# Editing a minibinder against bis(5'-nucleosyl)-tetraphosphatase

The target is bis(5'-nucleosyl)-tetraphosphatase [asymmetrical].

Target sequence: MSNRLASGIILFRKVLGSIEYLLLQTSYGINHWTPPKGHLDDGEDFLTAAIRETREEAGLEFNEDYALLSNECTVESNYVIDDKIPKRVVYWIAEMKNADREIKLSDEHIKYGWFRLNDACDIVQYEEMKKVLIKADAFIINRIKH

Starting binder: PPSPPERRRQRRARVRRRLRKILFALGQAVERGDAEGLLSPRQQGIQQRPAMIEAGFPPELADAFERALEAGDWERAIRLLEDILQ

Predicted structure:
Amino acid sequence: MSNRLASGIILFRKVLGSIEYLLLQTSYGINHWTPPKGHLDDGEDFLTAAIRETREEAGLEFNEDYALLSNECTVESNYVIDDKIPKRVVYWIAEMKNADREIKLSDEHIKYGWFRLNDACDIVQYEEMKKVLIKADAFIINRIKH
Amino acid sequence: PPSPPERRRQRRARVRRRLRKILFALGQAVERGDAEGLLSPRQQGIQQRPAMIEAGFPPELADAFERALEAGDWERAIRLLEDILQ
């Protein structure tokens, strides 16, 4: 039994004392909203894939456009495809260096938005994604306030 | 010229674009109850298995998608394809 592996980056910005999360809406299916993410290539580690997918899907460059809040802190989404194939998505958490930075979508997505936690949780269709965002928000608040 | 990893990603991107078109056609045909509209995306989807494997999609997902199409299990084929693309 092989796992389906993906990774991404939960990007946040601070605007007028509020934390907002970047979500992208897919151009296919039921048009799910998620952070930038995608599947690992052969031999690729999770962080490398997360950085690559963020560049491909949002046009954002590691260190130039955002910085990881912590190299070691991740949040995960786990579920099962077709009742047989486990899927694991690992997200890093990163702060935008410029809150006004334009997001440059690929043809995999039709639009994007910046959402406060409650709005982000309302717009994502998967309960696992909602759990991931809540955990990321708790981590961010703890690290920023301390 | 593109490096070997870039060529693999380009191949995957082309397959993903074809799969997105197939997903749209299946979804529209199912929504409309259009049995004739299922014929082309069914055949196209079945034909994609070799390209999917070469582009690095998991064989077990490609196989499940193909079998769902062959069986006319359109709802499962759609769910599988959404999962493959996500």
């Amino acid at each position: 039994m092989s796992n389906r592996l993906a990774s991404g980056i939960i990007l946040f910005r601070k605007v007028l004392g509020s934390i907002e999360y970047l979500l992208l809406q897919t151009s296919y299916g039921i048009n799910h909203w998620t952070p930038p993410k995608g599947h690992l290539d052969d031999g690729e580690d999770f962080l490398t894939a997360a950085i690559r997918e963020t560049r491909e899907e949002a046009g954002l460059e590691f260190n130039e456009d955002y910085a990881l809040l912590s190299n070691e802190c991740t949040v995960e989404s786990n579920y099962v495809i077709d009742d047989k194939i486990p899927k694991r998505v690992v997200y890093w958490i990163a702060e935008m260096k410029n809150a006004d930075r334009e997001i440059k979508l690929s043809d995999e997505h039709i639009k994007y938005g910046w959402f406060r936690l409650n709005d982000a949780c309302d717009i994502v269709q998967y309960e696992e994604m909602k759990k991931v965002l809540i955990k990321a928000d708790a981590f961010i608040i703890n690290r920023i306030k301390h | 010229p593109p490096s070997p990893p870039e060529r693999r990603r380009q191949r995957r991107a082309r397959v993903r674009r074809r799969l997105r078109k197939i997903l749209f056609a299946l979804g529209q045909a199912v929504e409309r109850g259009d049995a004739e509209g299922l014929l082309s995306p069914r055949q196209q989807g079945i034909q994609q298995r070799p390209a999917m494997i070469e582009a690095g999609f998991p064989p077990e997902l490609a196989d499940a998608f193909e079998r769902a199409l062959e069986a006319g299990d359109w709802e499962r084929a759609i769910r599988l394809l959404e999962d493959i693309l996500q």

All structures and outcomes here are computed predictions, with no experiment to confirm them.

## E60G and I84M

The binder's Glu60 grazes target Ser2 and Ile85, while its Ile84 makes a backbone hydrogen bond to target Arg4. What happens with glycine at 60 and methionine at 84?

Result: Computed binding goes down, so the starting design remains the baseline. Met84 keeps the bond, and Gly60 only brushes target Met1. Glycine may loosen helix 3, though neither edit is tested alone.

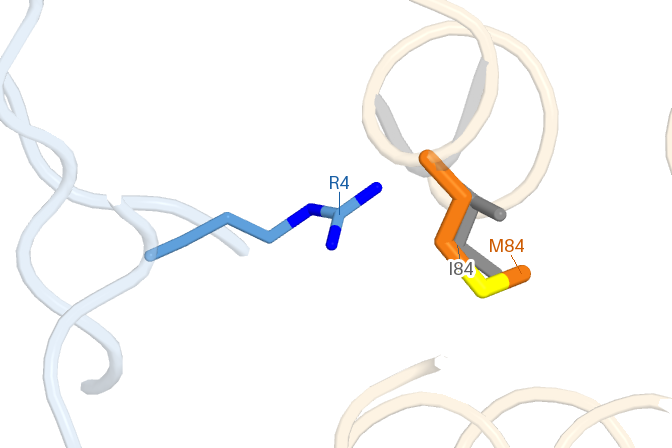
I84M beside target Arg4, with the old side chain gray, the new one orange and the target blue. Each close-up shows one of several predicted models, with close polar atoms joined by dashes; the description keeps to bonds found in a majority of the models.

## K21P

Lys21, in the binder's helix 1, has no lasting target contact. How does proline fare there?

Result: The predicted effect is negative. Pro21 makes no steady contact either, but binder Arg16 loses its salt bridge to target Glu108, and binder Arg20 leaves target Tyr28. Proline probably distorts the helix, outweighing new contacts from helix 4.

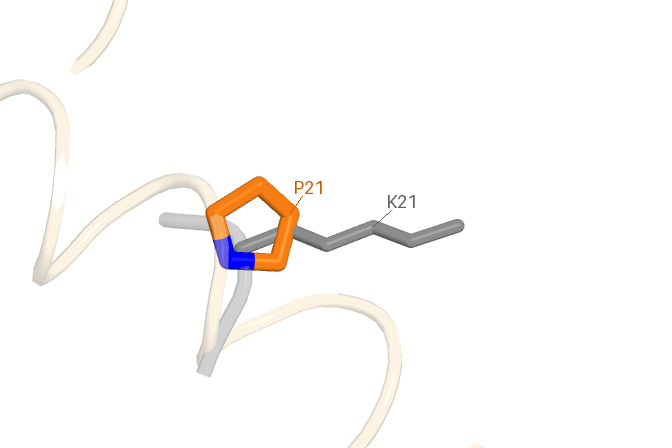
K21P, with no target residue near enough to draw.

## R67E

Binder Arg67, in helix 3, lacks a steady partner on the target. What does reversing its charge do?

Result: Computed binding goes up, and R67E enters the baseline. Glu67 also has no steady partner, so direct contacts do not explain the gain. Elsewhere, binder Leu61 reaches target Ile81, and binder Arg9 stops pressing against the like-charged target Arg52.

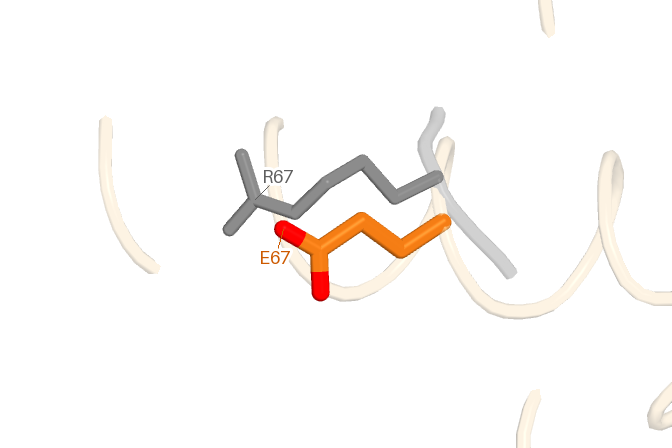
R67E, with no target residue within drawing distance.

## L61F and L80H

Binder Leu61, in helix 3, rests against target Arg4, Ile81 and Ile85, and binder Leu80, in helix 4, against target Asp82. How do ring-shaped side chains compare?

Result: Computed binding goes down. His80 keeps Asp82 and hydrogen-bonds to Arg4, but Phe61 trades both isoleucines for target His39. Losing that hydrophobic contact may cost more than the new polar ones return.

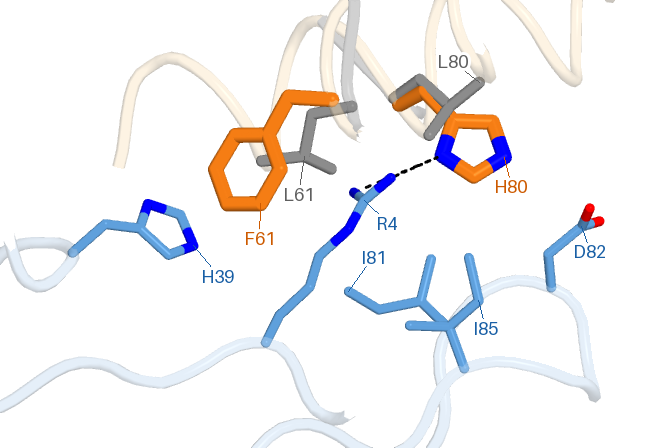
L61F and L80H among target Arg4, His39, Ile81, Asp82 and Ile85, with the old binder overlaid on the new pose.

## R20Y and F57L

Binder Arg20, in helix 1, lies against target Tyr28 and forms salt bridges with target Asp107 and Glu108. The binder's loop residue Phe57 skims target Arg4. What follows from tyrosine at 20 and leucine at 57?

Result: The predicted effect is strongly negative. Tyr20 touches Tyr28 and hydrogen-bonds to Glu108, while Leu57 still skims Arg4. The lost salt bridges are a likely cause, though F57L may contribute.

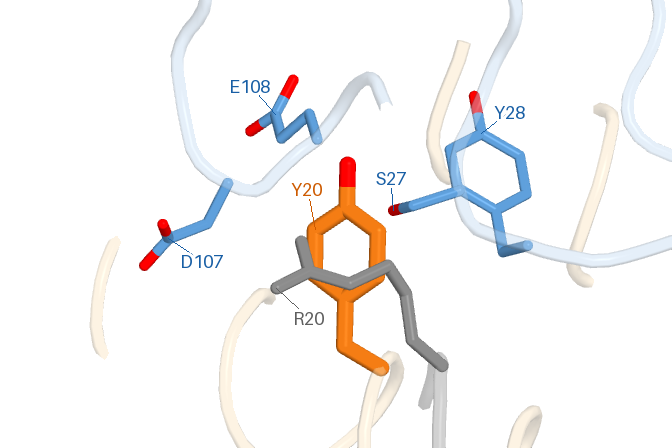
R20Y with target Ser27, Tyr28, Asp107 and Glu108.

## P58Y and A64L

The binder's loop residue Pro58 touches target Arg4, and its Ala64, in helix 3, hardly reaches target Asp82. What does enlarging both do?

Result: Computed binding goes up, and both edits join R67E in the baseline. Tyr58 spreads over target Met1, Asn3, Arg4 and Ile85, and Leu64 meets target Lys84 and Ile85. Together they probably bury more nonpolar surface, offsetting two lost backbone hydrogen bonds.

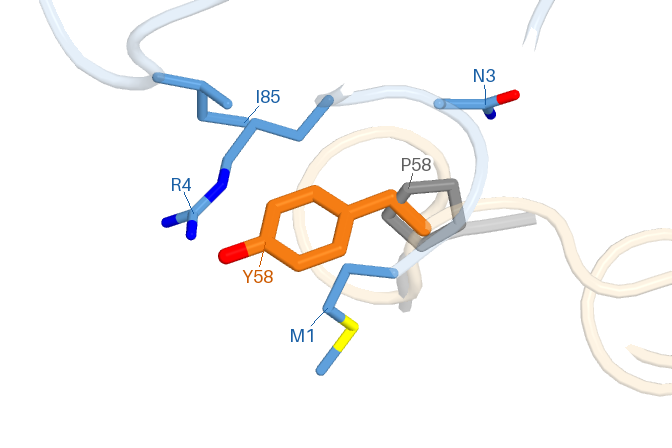
P58Y with target Met1, Asn3, Arg4 and Ile85.

## P59N

Binder Pro59 begins helix 3 and just brushes target Met1. How does asparagine compare?

Result: Computed binding is essentially unchanged, and the baseline stays. Asn59 has no steady contact, suggesting that this position contributes little, although binder Asp83 and Ile84 gain backbone hydrogen bonds to target Arg4.

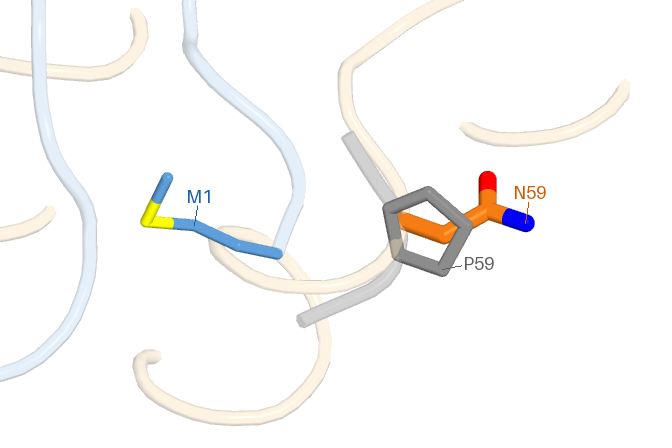
P59N near target Met1.

## R20K

Binder Arg20 touches target Tyr28 and pairs with target Asp107 and Glu108. What happens when lysine supplies the charge?

Result: The predicted effect is about neutral, and arginine is retained. Lys20 keeps Tyr28 and the Glu108 salt bridge. A long, positive side chain seems sufficient, even without the bridge to Asp107.

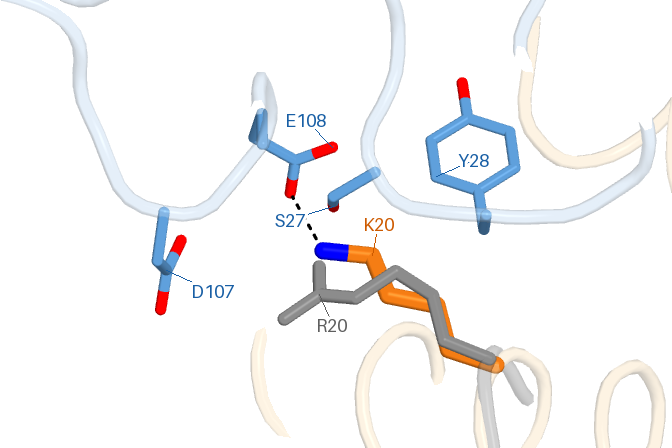
R20K beside target Ser27, Tyr28, Asp107 and Glu108.

## P59V and Q86V

Binder Pro59 grazes target Met1, while the binder's last residue, Gln86, touches target His32 and hydrogen-bonds to target Lys37. How do two valines fare?

Result: Computed binding holds roughly level, and neither edit is kept. Val59 has no lasting contact. Val86 loses the Lys37 bonds but lies against target His32 and Tyr126, so nonpolar contact may compensate.

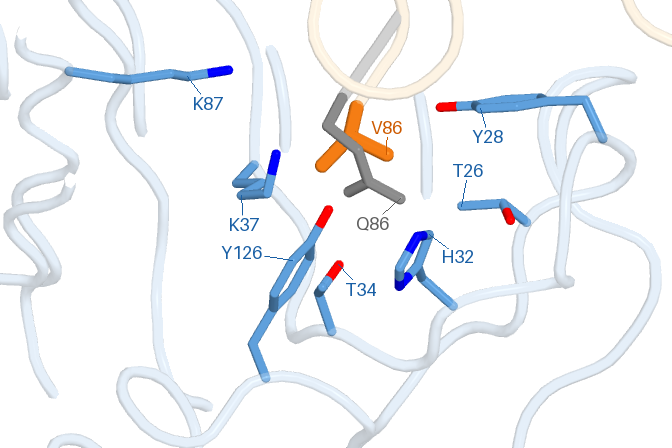
Q86V among target residues including His32, Lys37 and Tyr126.

## R16N and D83Y

Binder Arg16, in helix 1, forms a salt bridge with target Glu108, and binder Asp83, in helix 4, touches target Ile81. What comes of removing both charges?

Result: Computed binding goes down sharply. Tyr83 contacts target Tyr79, Ile81 and Tyr126, but Asn16 scarcely reaches Glu108, and binder Gln86 loses contacts with target His32 and Lys37. The missing salt bridge, crowding by tyrosine, or both could be responsible.

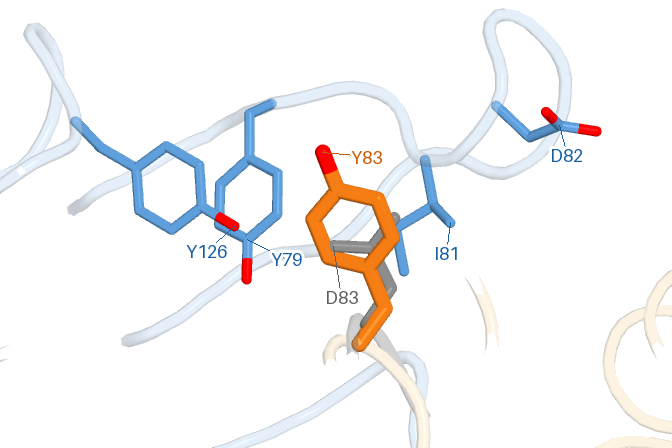
D83Y with target Tyr79, Ile81, Asp82 and Tyr126.

## R20L and Y58R

Binder Arg20 engages target Tyr28, Asp107 and Glu108, while binder Tyr58 covers target Met1, Asn3, Arg4 and Ile85. What if they become leucine and arginine?

Result: The mutant has a large negative predicted effect. Leu20 keeps only Tyr28, and Arg58 exchanges the ring's packing for hydrogen bonds to target Ser2 and Asn3. These probably cannot replace both the salt bridges and the buried surface.

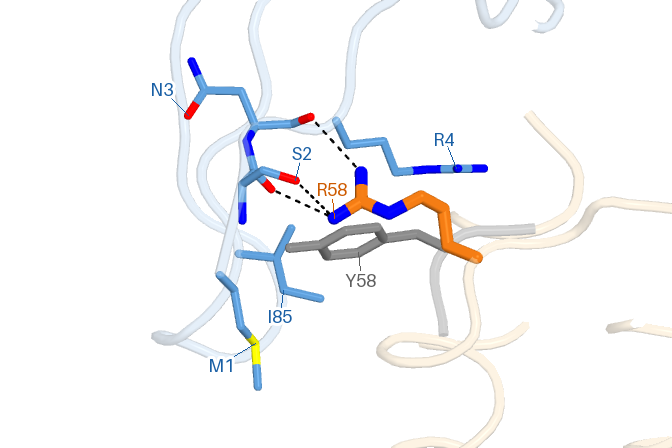
Y58R with target Met1, Ser2, Asn3, Arg4 and Ile85.

## L64A and D83E

Binder Leu64 sits against target Lys84 and Ile85, and binder Asp83 against target Ile81. What does shortening the first and lengthening the second do?

Result: Computed binding goes down. Glu83 adds a hydrogen bond to target Tyr79, but Ala64 merely grazes target Asp82. The lost leucine packing is the likelier cause, although the pair does not separate the effects.

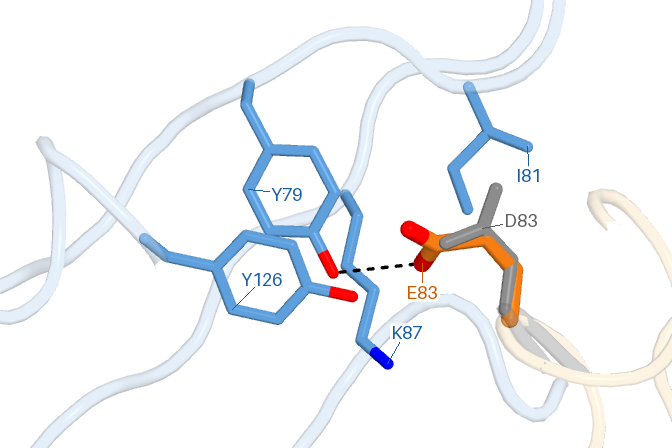
D83E with target Tyr79, Ile81, Lys87 and Tyr126.

## R20V and E82K

Binder Arg20 pairs with target Asp107 and Glu108, and binder Glu82, in helix 4, touches target Gly29. How does a mutant with valine and lysine there compare?

Result: The predicted effect is strongly negative. The binder cannot be placed reliably, so no new contacts can be read. Valine cannot form the salt bridges, which plausibly matters, but the share due to E82K is unknown.

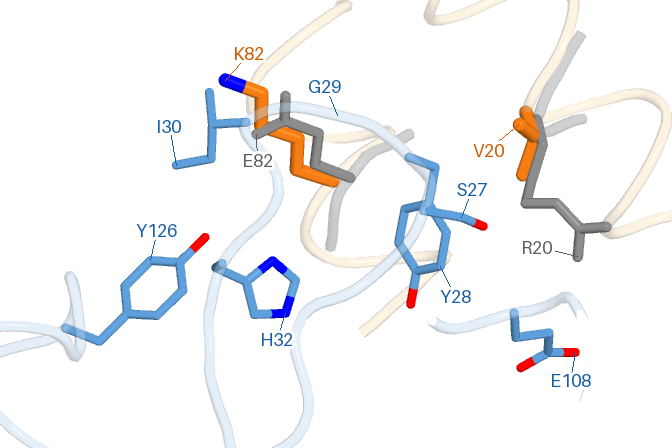
R20V and E82K with target residues including Tyr28, Gly29 and Glu108.

## L64A and L85N

Binder Leu64 contacts target Lys84 and Ile85. Binder Leu85, ending helix 4, leans on target Tyr28 and makes a backbone hydrogen bond to it. What follows from replacing both leucines?

Result: Computed binding goes down steeply, and the modelled arrangement is too uncertain to interpret. Removing hydrophobic side chains at two separate sites may leave the binder poorly anchored.

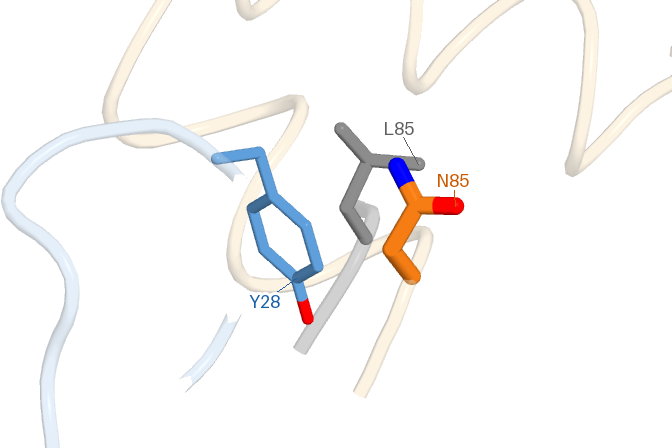
L85N beside target Tyr28.

## R12K and L80F

In the baseline, binder Arg12 on helix 1 only brushes target Asp41, and binder Leu80 touches target Asp82. What do lysine and phenylalanine bring?

Result: The predicted effect is negative. Lys12 forms a salt bridge with Asp41 and Phe80 adds target Ile81, while binder Gln86 loses a hydrogen bond to target Lys37. These contacts do not clearly explain the decline.

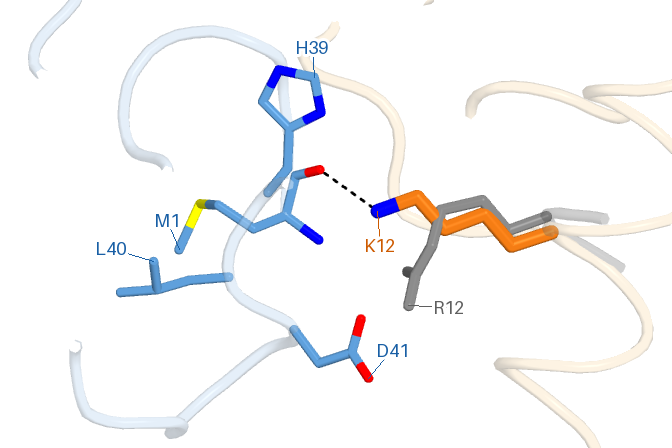
R12K with target Met1, His39, Leu40 and Asp41.

## E82D and D83E

Binder Glu82 touches target Gly29, and binder Asp83 touches target Ile81. What happens when these acids swap places?

Result: Computed binding goes up, and both edits enter the baseline. The binder's new Asp82 only skims target Tyr28, Gly29, Ile30 and His32. Glu83 hydrogen-bonds to target Tyr79 and Tyr126 and still touches Ile81. With charge unchanged, its longer reach is a plausible explanation, though E82D may also help.

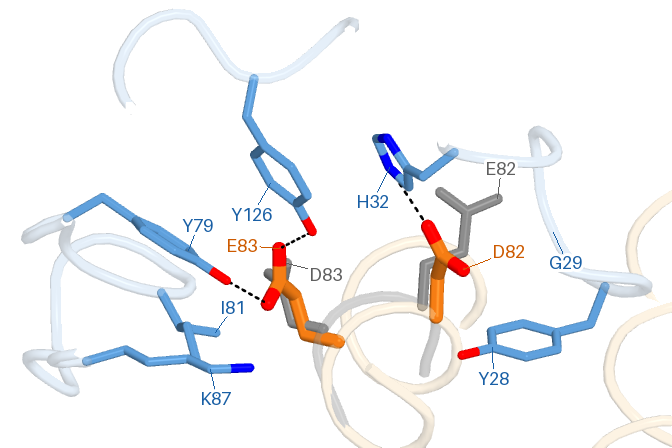
E82D and D83E with target residues including Gly29, Tyr79, Ile81 and Tyr126.

## R20D

Binder Arg20 now lies against target Tyr28, Asp107 and Glu108, with salt bridges to both acids. How does aspartate fare?

Result: Computed binding goes down by a wide margin. Asp20 touches Tyr28 and hydrogen-bonds to the backbone of target Gly29, but both salt bridges vanish. This single edit isolates position 20, where the target's acids probably repel a negative charge.

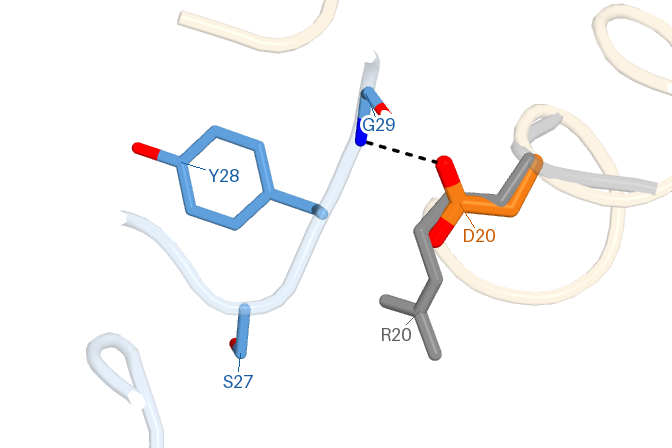
R20D with target Ser27, Tyr28 and Gly29, the old binder overlaid on the new pose.

## R11L

Binder Arg11, in helix 1, makes no consistent target contact. What does leucine do there?

Result: The predicted effect is negligible, and the baseline stands. Leu11 is likewise without a partner, which probably explains the tolerance.

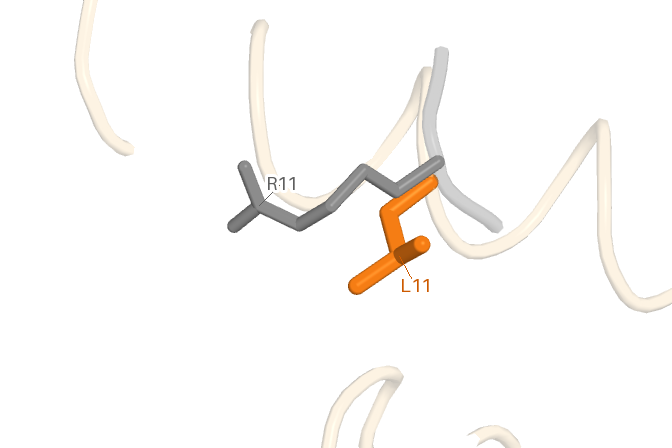
R11L, with no target residue close enough to show.

## L23F and L64H

Binder Leu23, in helix 1, rests on target Tyr28 and Gly29, and binder Leu64 on target Lys84 and Ile85. How do aromatic replacements compare?

Result: The predicted effect is large and negative. Phe23 loses Tyr28, while His64 keeps its neighbours and hydrogen-bonds to target Asp82. A poorer fit at 23 or a polar ring beside Ile85 could be the cause.

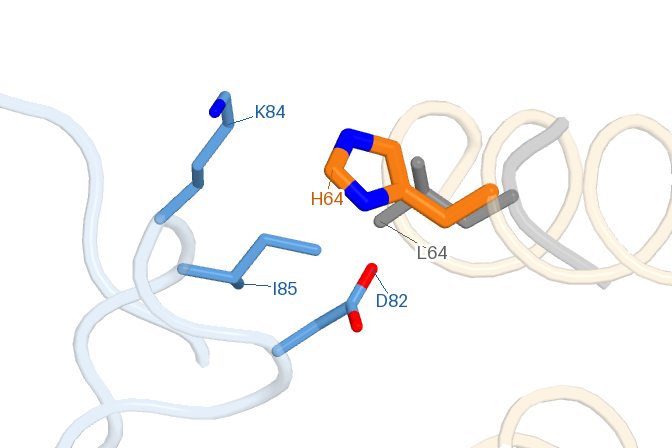
L64H with target Asp82, Lys84 and Ile85.

## The final design

The best design comes from the E82D and D83E mutant and also carries R67E, P58Y and A64L. Its computed binding is far above that of the start, and its interface is predicted with confidence.

Final binder: PPSPPERRRQRRARVRRRLRKILFALGQAVERGDAEGLLSPRQQGIQQRPAMIEAGFYPELADLFEEALEAGDWERAIRLLDEILQ

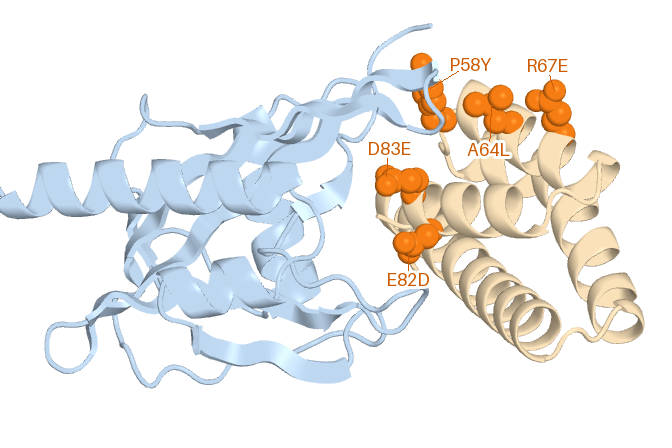
The final complex, with the target pale blue, the binder pale orange and side chains that differ from the start as orange spheres.

## What this target wants from a binder

The predictions most clearly favor a long, positive side chain at binder position 20, facing target Tyr28, Asp107 and Glu108. Arginine and lysine both serve, while every mutant with another residue there loses much computed binding. Along the same helix, binder Arg8, Arg9, Arg12 and Arg16 add salt bridges to target Asp41, Asp42 or Glu108.

They also favor hydrophobic cover around target Ile81 and Ile85, supplied by binder Tyr58, Leu61 and Leu64, and on target Tyr28, supplied by binder Leu23 and Leu85. Elsewhere on the binder, they favor leucine at 80, aspartate at 82 and a glutamate at 83 that reaches target Tyr79 and Tyr126. These preferences rest on paired edits, so each is less certain. Glutamate at binder position 67 is favored without any steady contact.

The predictions argue against proline in the middle of helix 1 and against replacing interface leucines with small, polar or aromatic residues. An added hydrogen bond does not appear to repay the loss of hydrophobic packing or of the positive charge at position 20.